Side-chain requirements of a nanobody against CCR4-NOT subunit 9

The target is CCR4-NOT transcription complex subunit 9 from Pentapetalae, possibly a single domain of it, with the sequence: MEMGSELSKTVEFVATFIVQKILLDDVGLDYICTTAERFFAVGRVLGNMVAAIIDQPSSRLLKHIIRCYLRLSDNPRACDALRSCLPDMLRDATFSTCLREDQTTRRWLQQLLHNVGVSRVPTLQAGAGFDHMLVS

The starting binder is a nanobody (VHH) of 118 residues: QVQLQESGGGLVQAGGSLRLSCAASGTTSSIDVMGWYRQAPGKERELVAGIFSGGTPLYADSVKSRFTISRDNAKNTVYLQMNSLKPEDTAVYYCAALIWRKGVYSYWGQGTQVTVSS

Here is the predicted structure of the unmutated complex.
Amino acid sequence: MEMGSELSKTVEFVATFIVQKILLDDVGLDYICTTAERFFAVGRVLGNMVAAIIDQPSSRLLKHIIRCYLRLSDNPRACDALRSCLPDMLRDATFSTCLREDQTTRRWLQQLLHNVGVSRVPTLQAGAGFDHMLVS
Amino acid sequence: QVQLQESGGGLVQAGGSLRLSCAASGTTSSIDVMGWYRQAPGKERELVAGIFSGGTPLYADSVKSRFTISRDNAKNTVYLQMNSLKPEDTAVYYCAALIWRKGVYSYWGQGTQVTVSS
Repeated sequence: MEMGSELSKTVEFVATFIVQKILLDDVGLDYICTTAERFFAVGRVLGNMVAAIIDQPSSRLLKHIIRCYLRLSDNPRACDALRSCLPDMLRDATFSTCLREDQTTRRWLQQLLHNVGVSRVPTLQAGAGFDHMLVS
Repeated sequence: QVQLQESGGGLVQAGGSLRLSCAASGTTSSIDVMGWYRQAPGKERELVAGIFSGGTPLYADSVKSRFTISRDNAKNTVYLQMNSLKPEDTAVYYCAALIWRKGVYSYWGQGTQVTVSS
């Protein structure tokens, strides 16, 4: 086996779309964020998907992933957790080329980084768009 | 490379208390979440509690109000205070260290047995 399970990646892709639908509902967001089991499950799915698209970037998948993280940041406890666990690849320029032509997703990412940014390093502010971010 | 060492398990009567400890060593600055999972015989491993590096704790519904997770960042150690223990809490408890910011990686301790007798 070259890298774990291909079924696991397919399941996580489908799970990301389902998770987005749940999170966009206010009751669904609260449901996900009230217990460790649900929050950790969602965090694992989203983190795996970010890692999976590095090799083959997809603006559609990245849009769904960013929307999910942005929605999570609307919950105060989840936002606090995201200060610790939001993937570094969303804080730096890893996906800046992928998002060059997607203004809506860039706006969502800027808002996400702002929502978690009080606890982030100062160089992660999104003043220059998504070209790169420095971590100090 | 993170190594985890659990301690504090044992035998206790229902209604009693135990405190588990897990010390992390190695490249611990990248750890985003530390937590506890448990696995009873014949059951799947389940998350019990986690605590983020910023101090935010989260709990499984089955242990809310009875268990408290805490973290000493200076010692890279997480604690699980287990009160009002029930026989259904009997399991091997595993410490986990999760690195989510730089990928999705997990490191696991060897486990410590907790047995709650009626």

The site on the target is mostly helical and comprises two stretches, Cys33 to Asn48 and Arg77 to Arg91. It combines a nonpolar patch around Ala36, Phe39, Phe40, Ala81 and Cys85 with charged residues that include Arg44, Arg77, Asp80 and Asp88. The nanobody meets it with all three complementarity-determining regions (CDRs) and part of its framework. Residues are numbered sequentially along each chain, without an antibody numbering scheme.

All structures and binding outcomes here are computational predictions, and none has been measured in an assay. Each variant carries one edit and is compared with the working design, meaning the best sequence up to that point.

1. With L98T, the binder is predicted to grip the target far worse. Leu98, in CDR3, packs against the target's Phe40, whereas the threonine variant has no reliable pose from which to read contacts. Threonine is shorter and partly polar, so it probably cannot cover the aromatic ring as leucine does. The starting sequence remains the working design.

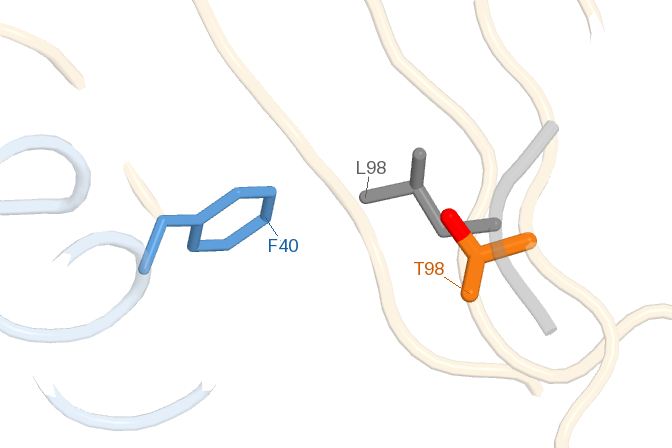
L98T, overlaid on the earlier pose, is shown beside Phe40, with the old side chain in gray, the new one in orange and target residues in blue. In every panel, a dashed line is a polar contact in that particular model; the text goes by what most predictions agree on, which may be fewer bonds.

2. Predicted binding after F52Q is much weaker. Phe52, in CDR2, lies between the two stretches of the site, touching the target's Phe39, Phe40, Ala81, Ser84 and Cys85. With glutamine, the binder can no longer be placed with confidence. A polar amide is likely a poor substitute for a ring in such nonpolar surroundings, and the edit is discarded.

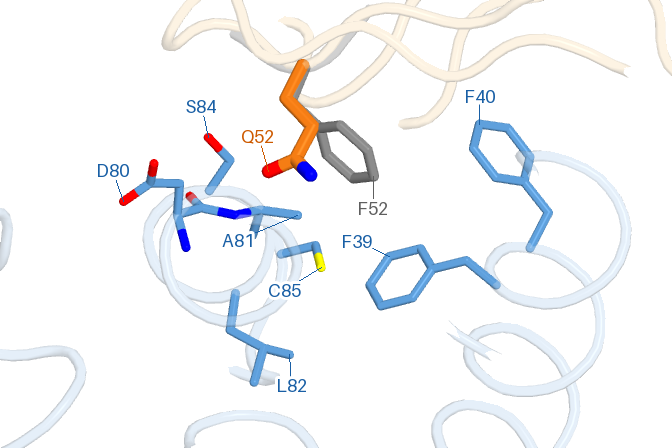
F52Q, overlaid on the earlier pose, is shown among target residues including Phe39, Phe40, Ala81, Ser84 and Cys85.

3. The F52M variant is computed to bind far more weakly than the working design. Methionine preserves the hydrophobic character of the position, yet it too leaves the pose uncertain. Taken with the glutamine result, this suggests that the contacts around the target's Phe39 and Phe40 depend on a broad, rigid ring that a flexible chain cannot replace. Phe52 stays.

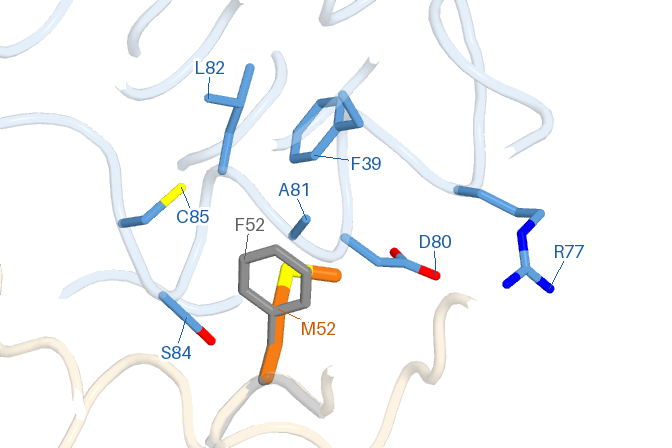
F52M, overlaid on the earlier pose, is shown near the target's Phe39, Ala81, Ser84 and Cys85.

4. As for V33A, modelled binding suffers severely. Val33, in CDR1, is another of the binder residues resting on the target's Phe40, and the alanine variant yields no dependable arrangement of the complex. Removing two methyl groups plausibly leaves a gap beside the ring, so valine is retained.

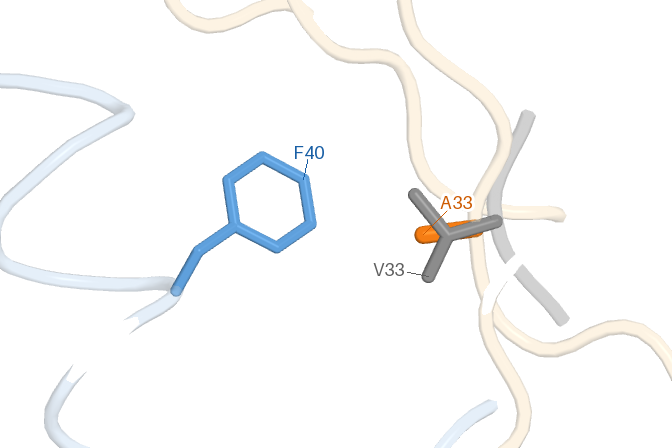
V33A is shown next to the target's Phe40.

5. V104Q, in CDR3, is predicted to favor binding to the target. Glutamine packs against the target's Gly47 and Asn48 just as valine does, while the binder's Arg101 gains a contact with the target's Arg91. A longer, polar side chain may suit the neighborhood of an asparagine, but no new hydrogen bond appears and the contacts do not fully explain the gain. This variant becomes the working design.

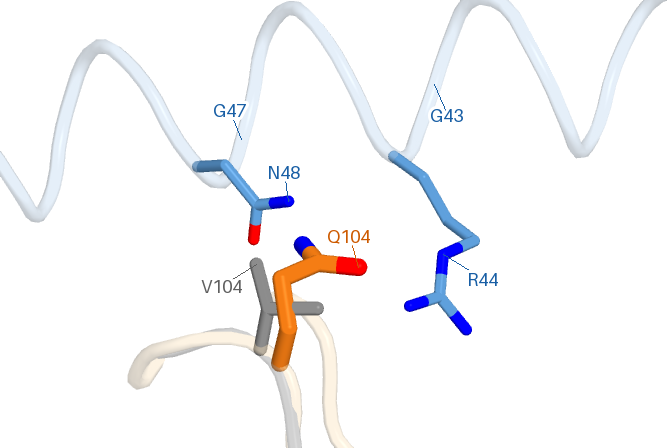
V104Q is shown with the target's Gly43, Arg44, Gly47 and Asn48.

6. In the presence of S53D, computed binding appears diminished. Ser53, in CDR2, hydrogen-bonds to the target's Ser84 through both its side chain and its backbone, and aspartate keeps only the side-chain bond. The binder also loses the backbone bond from Gly54 to Ser84 and the contact of its Arg101 with Arg91. The larger, charged group seems to unsettle a closely fitted turn, and the edit is not kept.

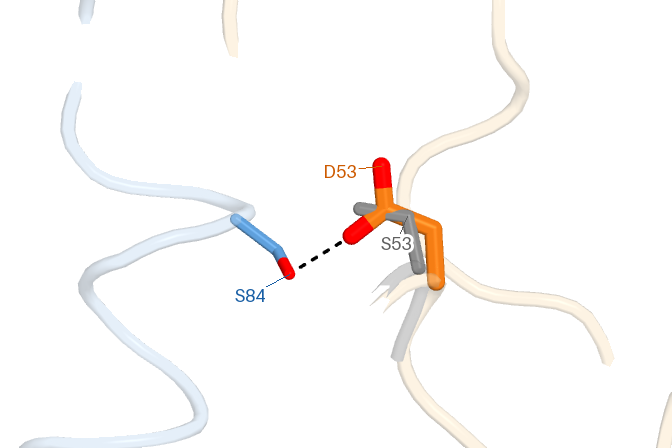
S53D is shown beside the target's Ser84.

7. With G54N, the binder is expected to grip the target less well. Gly54, in CDR2, bonds to the target's Ser84 through its backbone. Asparagine preserves that bond and adds side-chain hydrogen bonds to Ser84 and to the backbone of the target's Asp80, so the contacts alone do not account for the decline. The turn may need the conformational freedom of glycine, or the new bonds may not repay the cost of stripping water from the amide. Gly54 is retained.

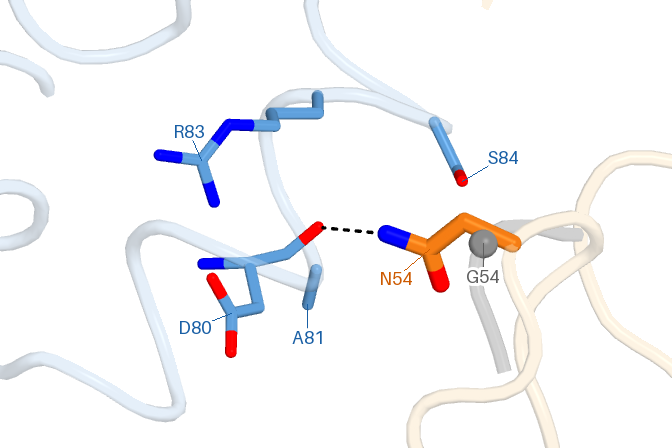
G54N is shown with the target's Asp80, Ala81, Arg83 and Ser84.

8. Binding after D32W is predicted to be much weaker. In the working design, Asp32 of CDR1 only grazes the target's Ser84, yet with tryptophan no trustworthy pose emerges. The indole may crowd the target helix, or the aspartate may help to shape the binder's own loops. The edit is dropped.

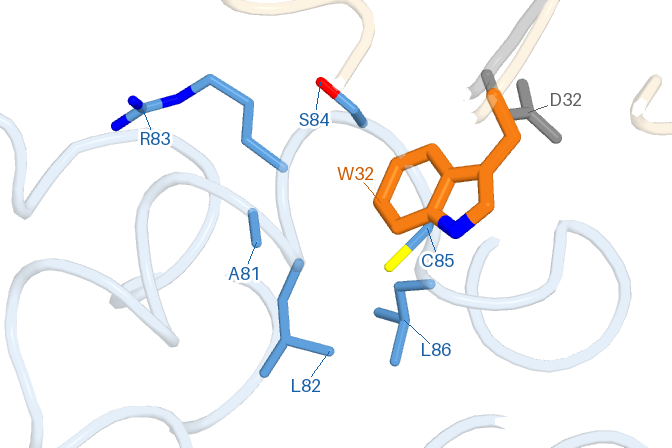
D32W, overlaid on the earlier pose, is shown against the target's residues Ala81 to Leu86.

9. The L58F variant is modelled as binding far more weakly than the working design. Leu58, in CDR2, sits against the target's Ala36 and Phe39, and phenylalanine leaves the position of the binder unresolved. Both side chains are hydrophobic, so shape is the likelier cause, with a flat ring failing to fit where a branched chain does. Leucine stays.

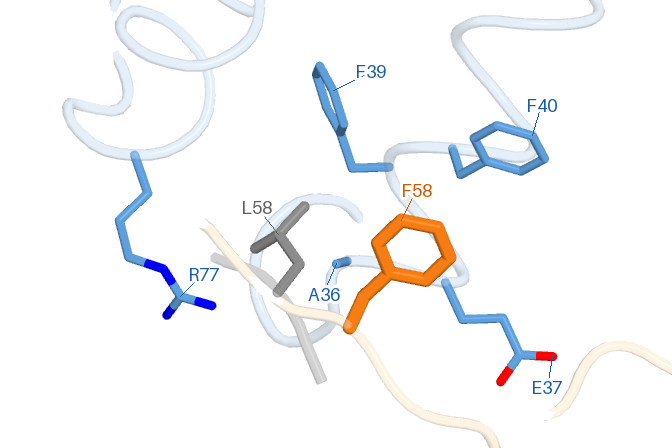
L58F is shown with the target's Ala36, Glu37, Phe39, Phe40 and Arg77.

10. In the case of S106D, predicted binding improves. Ser106, in CDR3, makes no lasting contact with the target, whereas aspartate forms a salt bridge with the target's Arg44. The gain probably comes from pairing with that positive charge from a position that had little contact to lose. The edit joins V104Q in the working design.

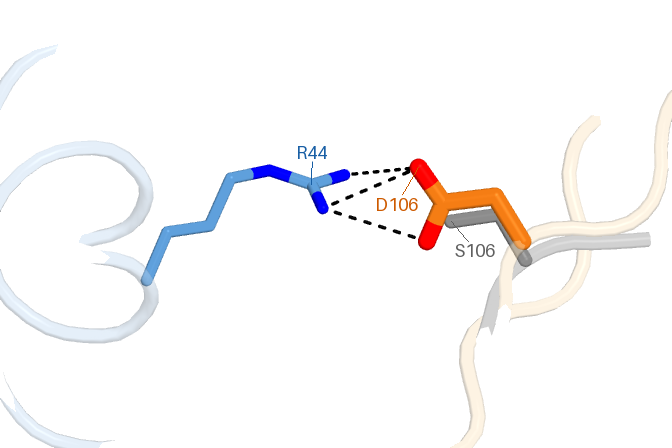
S106D is shown beside the target's Arg44.

11. D32E, in CDR1, strongly disfavors binding in the prediction. Aspartate lightly brushes the target's Ser84, but glutamate lies against the target's Ala36, because the whole binder adopts a different pose. The charge is unchanged and the side chain is only one methylene longer. Since tryptophan also fares badly here, the position may tolerate little extra size or rely on the particular geometry of aspartate, although its slight contact cannot settle the question. Asp32 is kept.

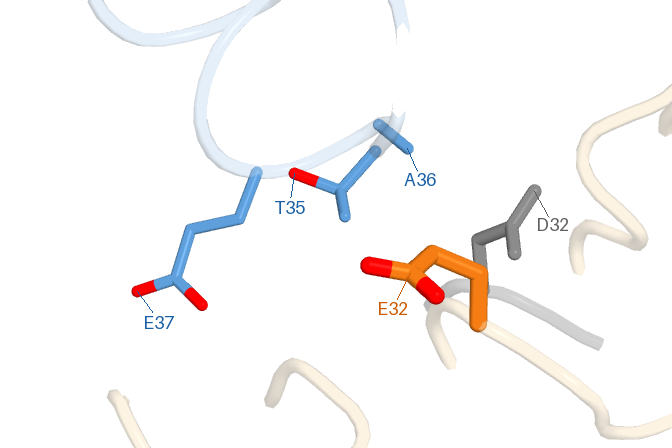
D32E is shown near the target's Thr35, Ala36 and Glu37, with the old binder overlaid on the new pose.

12. In the presence of T56A, modelled binding appears reduced. Thr56, in CDR2, packs against the target's Asp80, which alanine scarcely reaches. The loss of this small area of contact is the likely cause, and threonine remains in place.

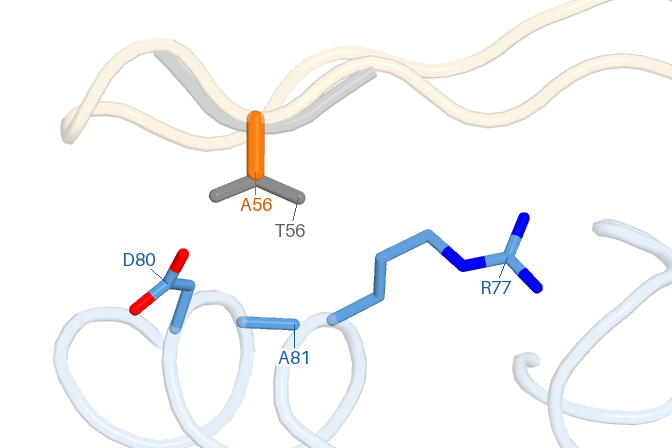
T56A is shown with the target's Arg77, Asp80 and Ala81.

13. With P57D, the binder is predicted to grip the target better. Pro57, in CDR2, accepts a backbone hydrogen bond from the target's Arg77. Aspartate keeps this bond and adds a salt bridge to the same arginine. As at position 106, an acid appears to help by complementing a nearby positive charge, here without any evident penalty for losing the rigidity of proline. The edit is carried forward with V104Q and S106D.

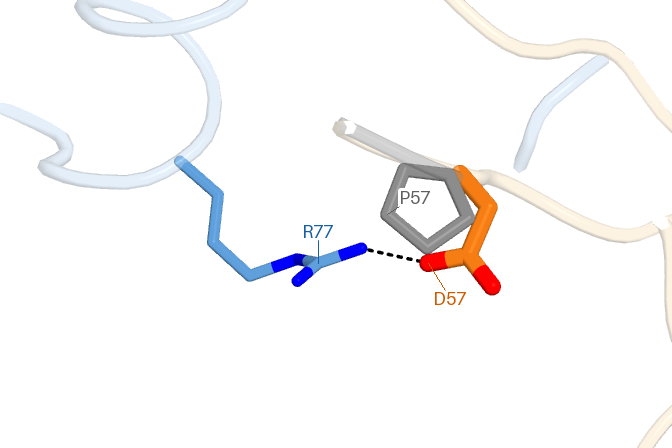
P57D is shown beside the target's Arg77.

14. Computed binding after V33Y is much weaker. The contact of Val33 with the target's Phe40 gives way to a complex with no well-defined pose. Because alanine is also poorly tolerated, this CDR1 position seems to call for a close match in size, with alanine too small and tyrosine too bulky. The working design is unchanged.

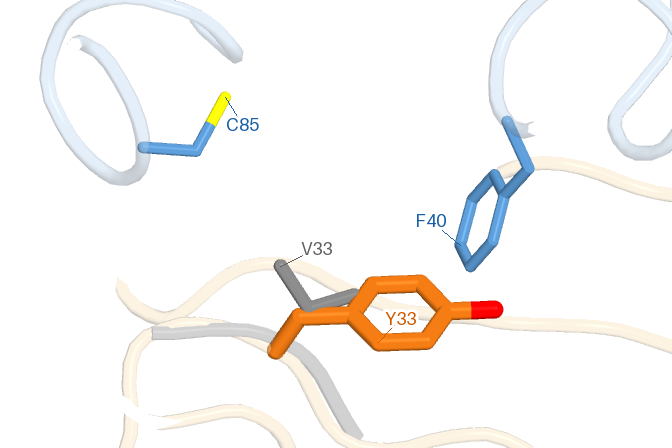
V33Y, overlaid on the earlier pose, is shown with the target's Phe40 and Cys85.

15. The W100T variant is expected to bind more weakly than the working design. Trp100, in CDR3, spreads across the target's Phe40, Gly43, Arg44 and Cys85. Threonine keeps the contact with Cys85 and adds a hydrogen bond to its backbone, but loses the others. That bond apparently cannot make up for the surface covered by the indole, and tryptophan is retained.

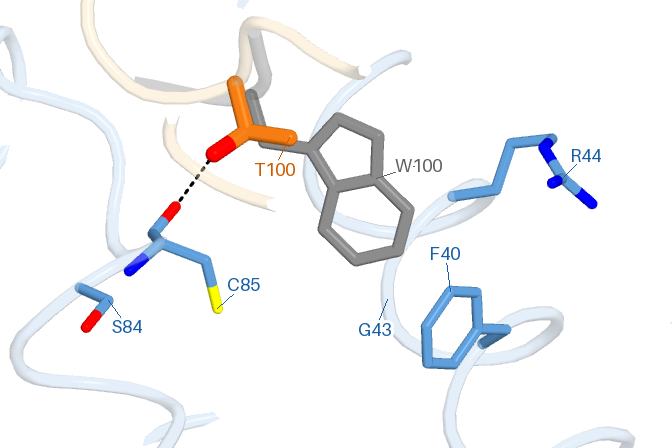
W100T is shown with the target's Phe40, Gly43, Arg44, Ser84 and Cys85.

The best design overall comes from variant 13 and combines P57D, V104Q and S106D. It is predicted to bind far better than the starting nanobody, and its interface is modelled with confidence. Its sequence is: QVQLQESGGGLVQAGGSLRLSCAASGTTSSIDVMGWYRQAPGKERELVAGIFSGGTDLYADSVKSRFTISRDNAKNTVYLQMNSLKPEDTAVYYCAALIWRKGQYDYWGQGTQVTVSS

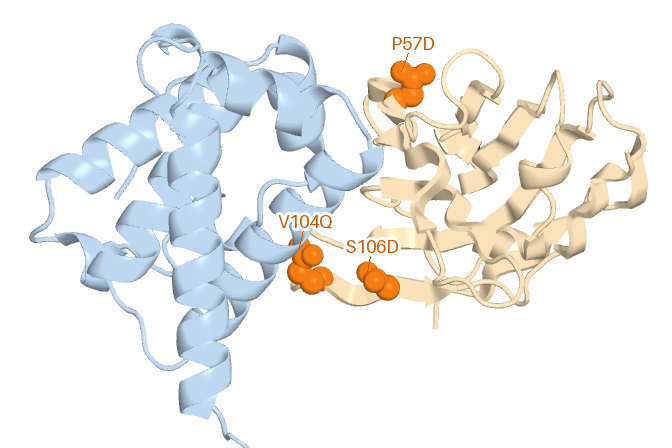
The final complex is shown with the target in pale blue, the binder in pale orange and the side chains that differ from the start as orange spheres.

For this target, the predictions favor a closely fitted hydrophobic core over Phe39 and Phe40. On the binder, this means an aromatic ring at Phe52, a broad indole at Trp100, and branched aliphatic side chains at Val33, Leu58 and Leu98. Around the core, they favor acids at binder positions 57 and 106 to pair with the target's Arg77 and Arg44, glutamine at 104 against Gly47 and Asn48, and threonine over alanine at 56. The binder's Ser53 and Gly54 are best kept small where they meet the target's Ser84. Salt bridges from the binder's Arg101 and Lys102 to Asp88 also feature in the final model, though no variant tests them.

The predictions argue against shrinking, enlarging or adding polarity to the core side chains, and against lengthening Asp32 despite its minimal contact. They also caution against judging an edit by new hydrogen bonds alone, since those gained at positions 54 and 100 accompany weaker modelled binding.